# Designing a nanobody against UPF0102 protein BUL40_00020

The target, UPF0102 protein BUL40_00020: MGQHNEFGRQGEQLAVDFLNKKGYRILERNYRYLKAEIDILALKEDTLAVVEVKTRSSNYLQDILETVSSKKMKLLVAAADNYITNIDLDLDVRFDVITILKEKQGFKINHVENAFYHF

The starting nanobody: EVQLVESGGGLVQAGGSLRLSCAASGFIFGSNEFGWYRQAPGKQRVVVASINTNGNTYYPDSVKGRFTISRDNAKNTVYLQMNSLKPEDTAVYYCAKYTVGDDWWLHWGQGTQVTVSS

The predicted pose of the binder on its target:
């Protein structure tokens, strides 16, 4: 349990560093609304990226889509809507996944934009 | 095959300066972005400087104005100039390269210890 939390925190930090380097502005980390938690809220131009960070030590391709349930997606959408209501900006919301795969000499970072479409 | 070898770490008093070097081999130096990360005991490894192929740099607020990253293509070397050092800067410092494409590949070296005493 503690080792997974440490690995997950390192993965989240790598995702934040990655987004900053790509020109995003990090607005919030671990934004909570009711029962939902958004790992990262990041802004680039007029797009608000709602980012889920997945940290893996093995095969990750199938897990990206299967690990975000319809119920979790609705919660994340509600949290994003709440955040936007509290700011005076008209932003386009995009739901992204960043996967972090541990390697021998470092990490493989994969950013999937529009990983999930809202209904 | 990718090799990143850090040097220049050591003990320095608060307010002092150090210059770290990173010798790179095993890839085309000029086509890569580079960075420096640090890790203090019990903390996450975090970026403290990066430089892309166009020479654009990034620094987090904690080191901005004190740290400067640079690259020397003739020597295949990346540098980190650290000024006005604080005890909070004590960490192992890692040189990193970024391979950009469909996936980003971050590779680190072995690290060099920097200790800042008050």
């Amino acid at each position: 349990m503690g080792q997974h939390n440490e690995f997950g925190r390192q993965g989240e930090q790598l995702a934040v560093d990655f987004l900053n380097k790509k020109g995003y502005r990090i607005l919030e980390r671990n934004y909570r609304y009711l029962k939902a938690e958004i790992d990262i809220l990041a802004l680039k131009e007029d797009t608000l990226a709602v980012v889920e960070v997945k940290t893996r030590s093995s095969n990750y391709l199938q897990d990206i889509l299967e690990t975000v349930s319809s119920k979790k997606m609705k919660l994340l959408v509600a949290a994003a809507d709440n955040y936007i209501t509290n700011i005076d900006l008209d932003l386009d919301v995009r739901f992204d996944v960043i996967t972090i795969l541990k390697e021998k000499q470092g990490f493989k970072i994969n950013h999937v934009e529009n990983a999930f479409y809202h209904f | 095959e990718v090799q990143l070898v850090e040097s220049g770490g050591g003990l320095v008093q608060a307010g002092g300066s150090l210059r770290l070097s990173c010798a790179a081999s095993g890839f085309i130096f000029g086509s890569n972005e580079f960075g420096w990360y640090r890790q203090a005991p019990g903390k996450q490894r975090v970026v403290v400087a990066s430089i892309n192929t166009n020479g654009n740099t990034y620094y987090p607020d904690s080191v901005k104005g004190r740290f400067t990253i640079s690259r020397d293509n003739a020597k295949n070397t990346v540098y980190l100039q650290m000024n006005s050092l604080k005890p909070e800067d004590t960490a192992v410092y890692y040189c990193a390269k970024y391979t950009v494409g469909d996936d980003w590949w971050l590779h680190w070296g072995q690290g060099t210890q920097v200790t800042v005493s008050s």

The target site combines a helical stretch, including Gln10, Leu14, Asp17, Phe18, Asn20 and Lys21, with a loop around Gln105 and a strand from Phe107 to Asn110. Numbering is sequential along each chain and follows no antibody scheme.

All structures and outcomes here are computed, and none has been measured. The starting nanobody, which has no reliable modelled pose, is the first running best.

## 1. Asp103Arg

Binder Asp103, in CDR3, has no defined contacts yet. What does reversing its charge with Asp103Arg do?

Predicted affinity is lower, and the replacement is dropped. The pose remains uncertain, so contacts cannot explain the result.

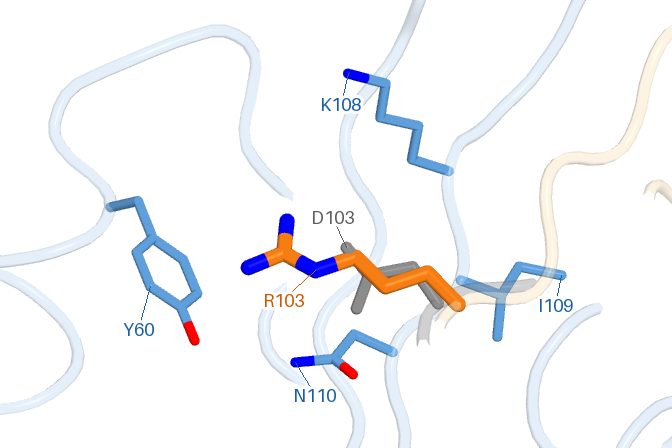
Asp103Arg near target Tyr60, Lys108, Ile109 and Asn110, with the old side chain gray, the new one orange and target residues blue. Only one of the repeated predictions is pictured each time, with dashes for its possible hydrogen bonds; some don't hold up in repeat predictions, and the text doesn't count them.

## 2. Glu33Trp and Trp105Thr

Neither binder Glu33 in CDR1 nor Trp105 in CDR3 has an established partner. How does Glu33Trp with Trp105Thr fare?

The candidate underperforms in silico and is set aside. It cannot be placed reliably either, and the two effects cannot be separated.

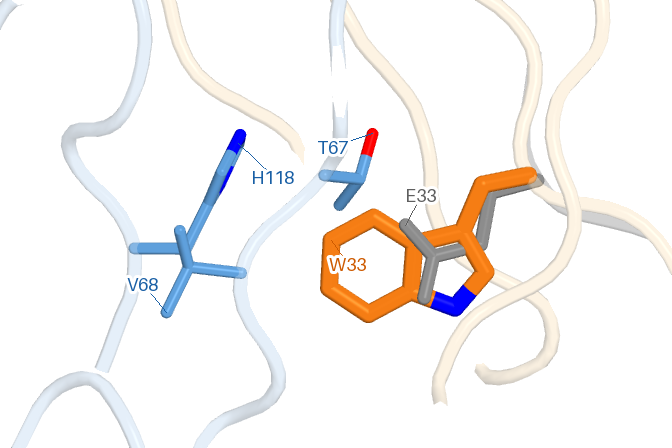
Glu33Trp near target Thr67, Val68 and His118, with the old binder laid onto the new pose.

## 3. Asp103Asn

Binder Asp103 still lacks known contacts. What follows when Asp103Asn removes its charge?

The replacement is predicted to be neutral and is not kept. Asn103 rests against target Lys108, but that contact brings no evident advantage.

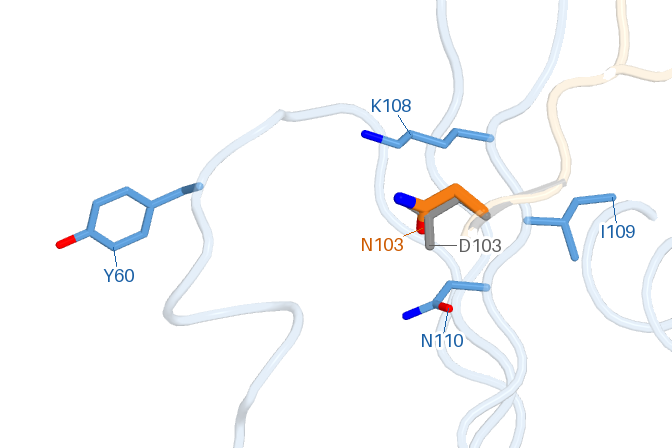
Asp103Asn beside target Tyr60, Lys108, Ile109 and Asn110.

## 4. Leu106Phe

Binder Leu106, in CDR3, has no settled position on the target. How does the larger, aromatic side chain of Leu106Phe compare?

It comes out behind in the prediction, with no dependable pose to show why. The starting nanobody remains the running best.

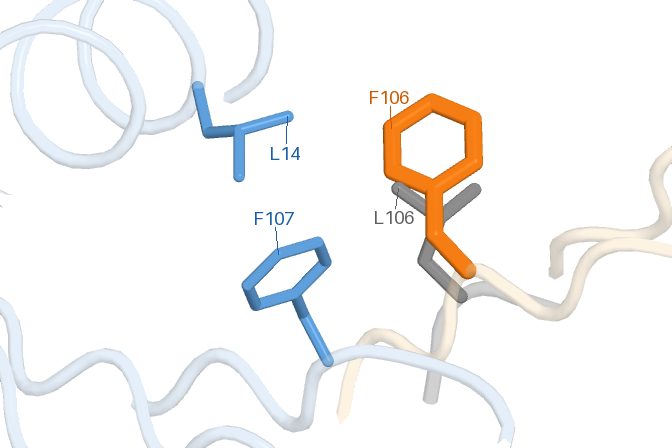
Leu106Phe with target Leu14 and Phe107.

## 5. Trp104Tyr and Leu106Ile

Binder Trp104 and Leu106 have no assignable contacts. What comes of the conservative CDR3 pair Trp104Tyr and Leu106Ile?

Predicted affinity is far higher, and this candidate becomes the running best. Tyr104 packs against target Phe18 and Ile109 and hydrogen-bonds to Lys21, while binder Ile106 also touches target Ile109. The backbones of the two new residues hydrogen-bond to those of target Ile109 and Phe107, respectively.

CDR3 thus appears to pair with the target strand, an arrangement that β-branched isoleucine may encourage. Neither replacement is tested alone, so they share the credit.

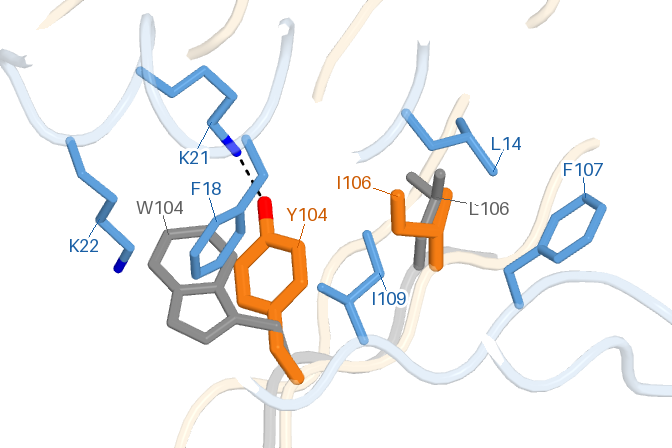
Trp104Tyr and Leu106Ile among target Leu14, Phe18, Lys21, Lys22, Phe107 and Ile109.

## 6. Ser50Trp

Binder Ser50, in CDR2, only grazes target Lys21. What is the effect of Ser50Trp?

It is predicted to be strongly deleterious and is discarded. Trp50 lies against target Lys21, and binder Glu33 gains a salt bridge to that lysine. However, binder Tyr58 loses its packing there, and binder Val2 loses a hydrogen bond to target Gln105. The bulky ring probably crowds its neighbors.

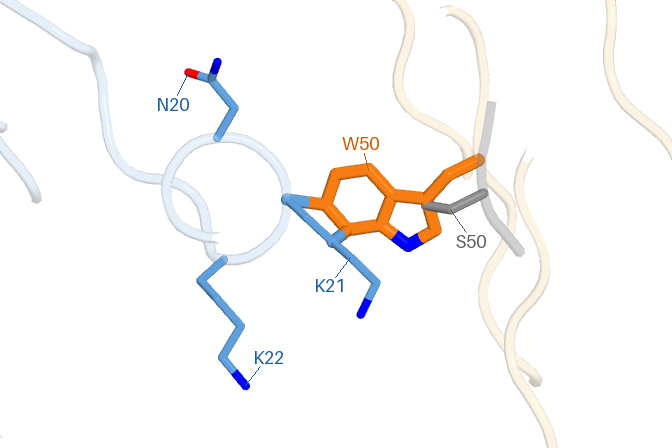
Ser50Trp beside target Asn20, Lys21 and Lys22.

## 7. Asp103Glu and Tyr104His

Binder Asp103 forms a salt bridge with target Lys108, and binder Tyr104 contacts target Phe18, Lys21 and Ile109. Where do Asp103Glu and Tyr104His leave the design?

The candidate underperforms the running best in silico. Glu103 preserves the salt bridge. His104 keeps the Phe18 contact and backbone pairing but loses the Ile109 packing and Lys21 hydrogen bond, so its smaller ring may be the cause. Binder Val2 also loses its bond to target Gln105.

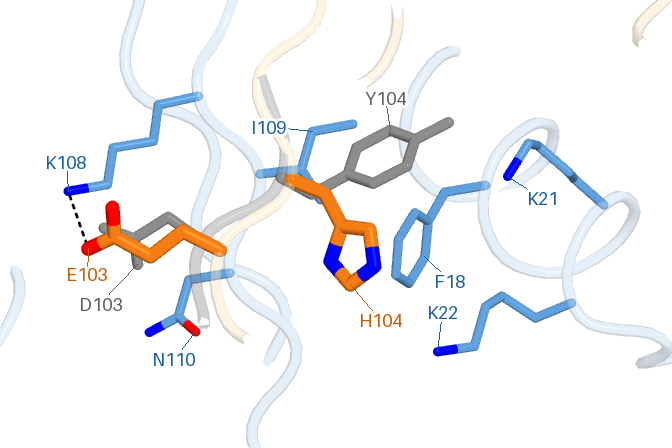
Tyr104His and Asp103Glu with target Phe18, Lys21, Lys22, Lys108, Ile109 and Asn110.

## 8. Tyr104Met and Ile106His

Binder Tyr104 and Ile106 both pair with the target strand and touch its Ile109. What happens with Tyr104Met and Ile106His?

Predicted affinity is far lower, and the pose is no longer reliable. Losing an aromatic ring at one position or adding polarity at the other could each disturb the hydrophobic contact. Neither is kept.

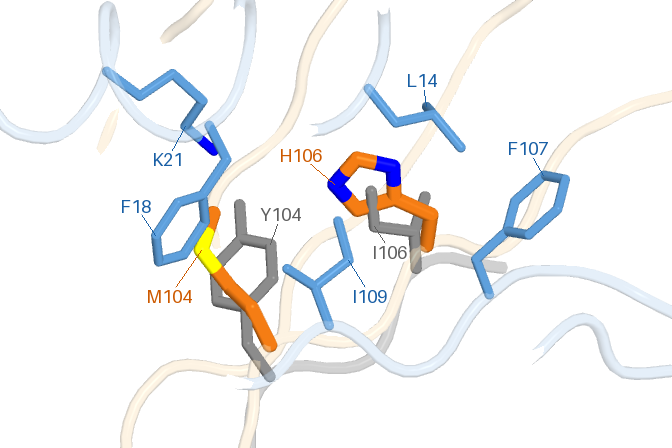
Tyr104Met and Ile106His near target Leu14, Phe18, Lys21, Phe107 and Ile109.

## 9. Ile106Ser

Binder Ile106 meets target Phe107 through its backbone and packs against Ile109. How does Ile106Ser fare alone?

It comes out far behind in the prediction, without a trustworthy pose, so isoleucine stays. Serine offers the same backbone groups, which suggests that the pairing also depends on a hydrophobic, strand-favoring side chain.

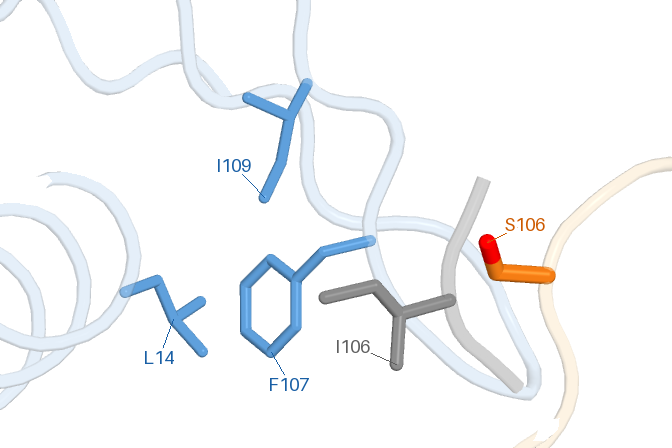
Ile106Ser laid onto the earlier design's pose, with target Leu14, Phe107 and Ile109.

## 10. Tyr104Trp and Trp105Glu

Binder Tyr104 spans target Phe18 and Ile109, while binder Trp105 lies against target Glu103 and Lys108. What do Tyr104Trp and Trp105Glu do together?

The pair is predicted to be strongly deleterious and is dropped. No reliable pose survives, leaving it unclear whether one replacement or the combination is responsible.

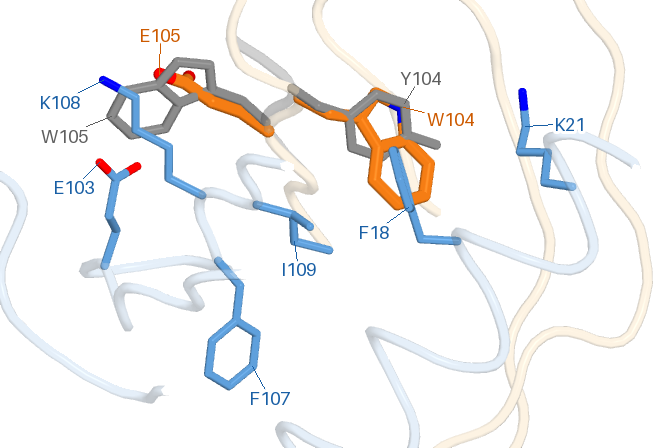
Tyr104Trp and Trp105Glu among target Phe18, Lys21, Glu103, Phe107, Lys108 and Ile109.

## 11. Asp102Ala and Ile106Val

Binder Asp102, in CDR3, brushes target Asn110, and binder Ile106 touches target Ile109. What results from trimming both with Asp102Ala and Ile106Val?

Predicted affinity is lower, so the running best stands. Ala102 remains marginal, while Val106 keeps the backbone bond but loses the Ile109 packing, plausibly because it is one carbon shorter. Elsewhere, binder Glu33 gains a salt bridge to target Lys21, and binder Gln44 loses a hydrogen bond to target Gln10.

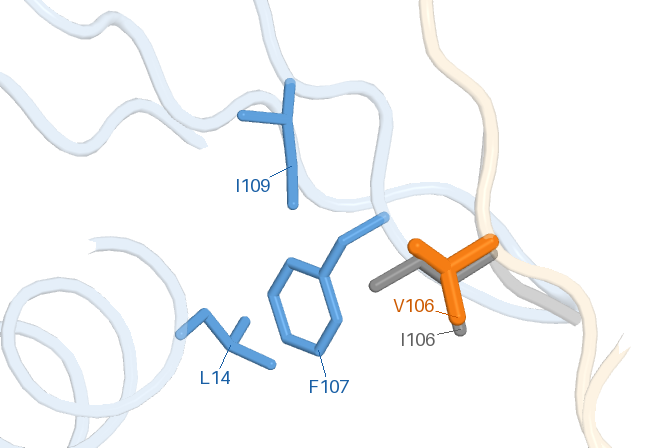
Ile106Val beside target Leu14, Phe107 and Ile109.

## 12. Tyr58Phe and Tyr104Arg

Binder Tyr58, in CDR2, rests on target Asn20 and Lys21, and binder Tyr104 hydrogen-bonds to that lysine. How does Tyr58Phe with Tyr104Arg compare?

This candidate underperforms badly in silico, has no dependable pose and is discarded. A positive charge near target Lys21 and hydrophobic Phe18 is a plausible cause, although the lost hydroxyl at binder position 58 may contribute.

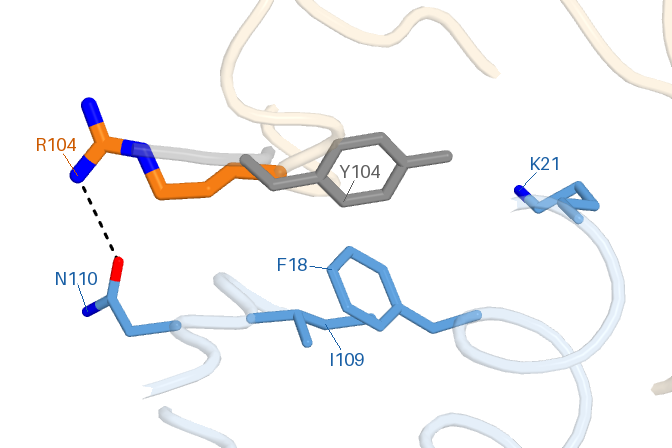
Tyr104Arg near target Phe18, Lys21, Ile109 and Asn110.

## 13. Tyr58Thr and Tyr104Trp

The same two binder tyrosines both contact target Lys21. What about Tyr58Thr with Tyr104Trp?

The pair comes out behind in the prediction and is not kept. Trp104 retains the backbone pairing and packs against target Phe18, Lys21 and Ile109, but makes no hydrogen bond to the lysine. Thr58 has no consistent contact, and binder framework residues Gln44 and Val47 lose contacts with target Gln10 and Asp17.

These losses apparently outweigh a new salt bridge from binder Glu33 to target Lys21 and added packing of binder Ile106 on target Phe107.

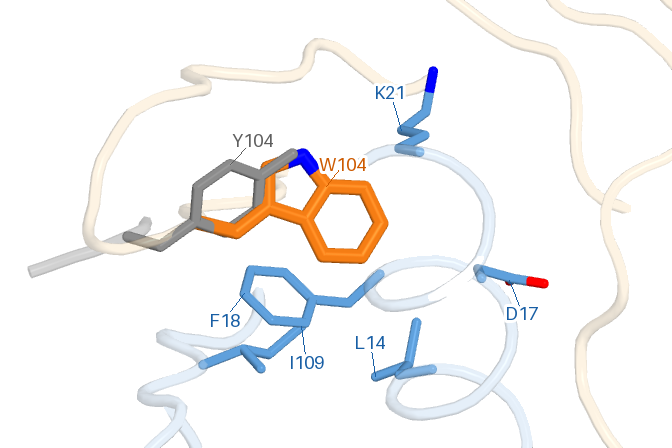
Tyr104Trp with target Leu14, Asp17, Phe18, Lys21 and Ile109.

## 14. Glu33Phe

Binder Glu33 makes no persistent target contact in the running best. What does Glu33Phe change?

Predicted affinity is much lower and the pose becomes uncertain, so glutamate stays. Direct contacts do not explain this. Since Glu33 reaches target Lys21 in several other candidates, its charge may help even without a steady salt bridge.

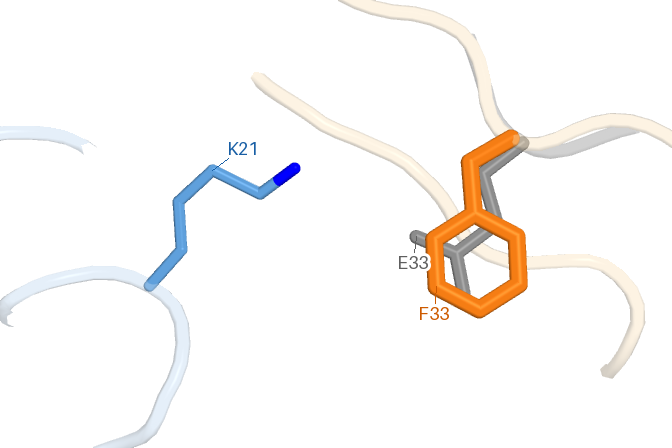
Glu33Phe laid onto the earlier design's pose, near target Lys21.

## 15. Asp103Phe and His107Gln

Binder Asp103 has its salt bridge to target Lys108, and binder His107, in CDR3, leans on target Gln105. How do Asp103Phe and His107Gln fare?

The candidate outperforms in silico and becomes the running best. Phe103 gives up the salt bridge and packs against target Asn110, while Gln107 adds a hydrogen bond to target Gln105. Binder Trp105 loses contact with target Glu103. The gain could come from aromatic packing, the new hydrogen bond or both.

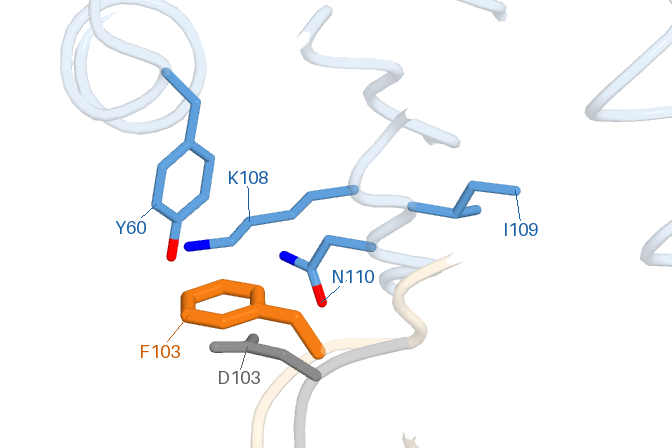
Asp103Phe beside target Tyr60, Lys108, Ile109 and Asn110.

## 16. Phe103Arg and Ile106Val

Binder Phe103 and Ile106 touch target Asn110 and Ile109, respectively. What follows from Phe103Arg and Ile106Val?

Together they are predicted to be strongly deleterious, and both are dropped. Arg103 lies against target Lys108, where like charges may repel, and Val106 again misses target Ile109. Binder Tyr98 and Gln107 lose hydrogen bonds, although binder Glu33 gains its salt bridge. Both new residues appear in earlier unfavorable candidates, so either could contribute.

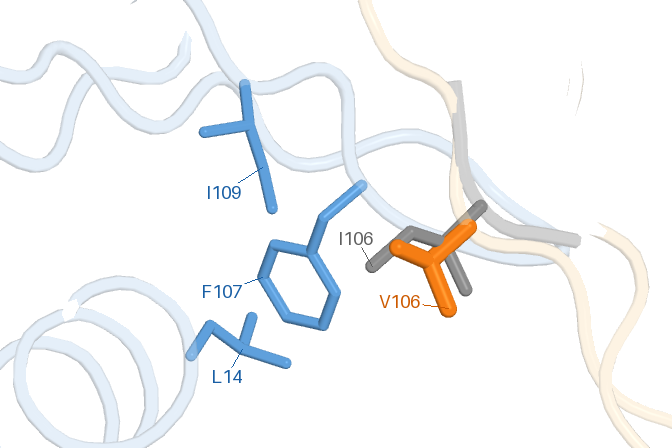
Ile106Val with target Leu14, Phe107 and Ile109.

## 17. Tyr98Ile

Binder Tyr98, in CDR3, packs against target Lys21 and hydrogen-bonds to it. What is the effect of Tyr98Ile?

It is predicted to be beneficial and joins the running best. Ile98 scarcely reaches the lysine, which now forms a salt bridge with binder Glu33 and a hydrogen bond with binder Ser50. Removing the ring may let the lysine reach better partners, apparently offsetting the loss of binder Ile106's packing on target Ile109 and binder Gln107's hydrogen bond.

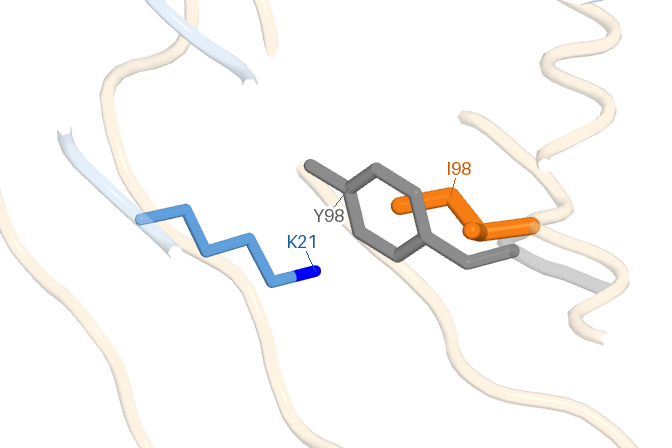
Tyr98Ile beside target Lys21.

## 18. Gln107His

Binder Gln107 still rests against target Gln105. What happens when Gln107His restores the original residue?

Predicted affinity is lower, so glutamine stays. His107 only skims target Gln105 and Gly106, suggesting that a flexible amide fits this loop better than a ring. This also hints that glutamine contributes to the gain in candidate 15.

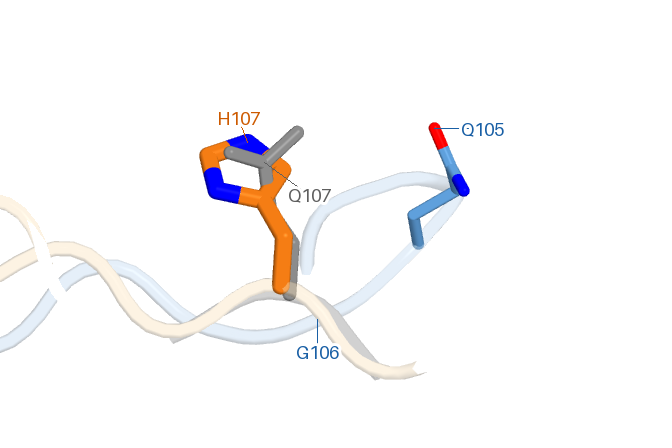
Gln107His near target Gln105 and Gly106.

## 19. Tyr58Trp and Trp105Glu

Binder Tyr58 contacts target Asn20 and Lys21, and binder Trp105 contacts target Lys108. Where do Tyr58Trp and Trp105Glu lead?

The pair is predicted to be neutral, leaving the running best unchanged. Both new residues keep those contacts. Each position may tolerate its replacement, or opposing effects may cancel.

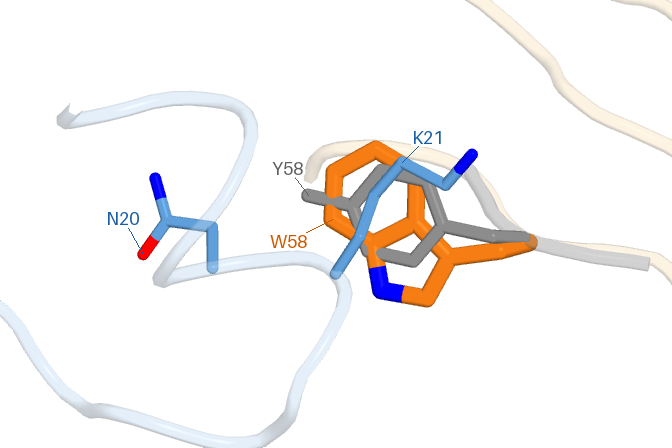
Tyr58Trp beside target Asn20 and Lys21.

## What the predictions favor

The overall best is candidate 17: EVQLVESGGGLVQAGGSLRLSCAASGFIFGSNEFGWYRQAPGKQRVVVASINTNGNTYYPDSVKGRFTISRDNAKNTVYLQMNSLKPEDTAVYYCAKITVGDFYWIQWGQGTQVTVSS

It carries Tyr98Ile, Asp103Phe, Trp104Tyr, Leu106Ile and His107Gln. Its interface is confidently modelled, and its predicted affinity is far higher than the starting nanobody's.

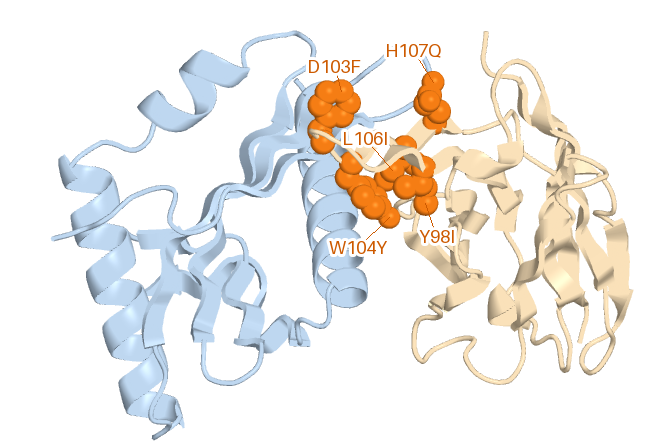
The final complex, with the target pale blue, the binder pale orange and side chains that differ from the start as orange spheres.

The predictions favor a CDR3 that pairs with the target strand through binder positions 104 and 106. Tyrosine suits 104, combining packing on target Phe18 and Ile109 with a hydrogen bond to Lys21, and hydrophobic, β-branched isoleucine suits 106. Alongside them, binder Phe103 and Trp105 rest against target Lys108 in the final model, and glutamine is preferred to histidine at binder position 107.

Around target Lys21, the favored binder has an acid at 33, a small polar residue at 50, an aromatic ring at 58 and isoleucine in place of tyrosine at 98. The unchanged framework completes the interface, with residues 44 to 47 along the target helix and Val2 and Trp108 hydrogen-bonding to target Gln105.

The predictions disfavor bulky aromatics at binder positions 33 and 50, arginine at 103, and serine or phenylalanine at 106. Candidates with valine or histidine at 106, or with Tyr104 replaced, also fall behind, though that evidence comes only from paired replacements.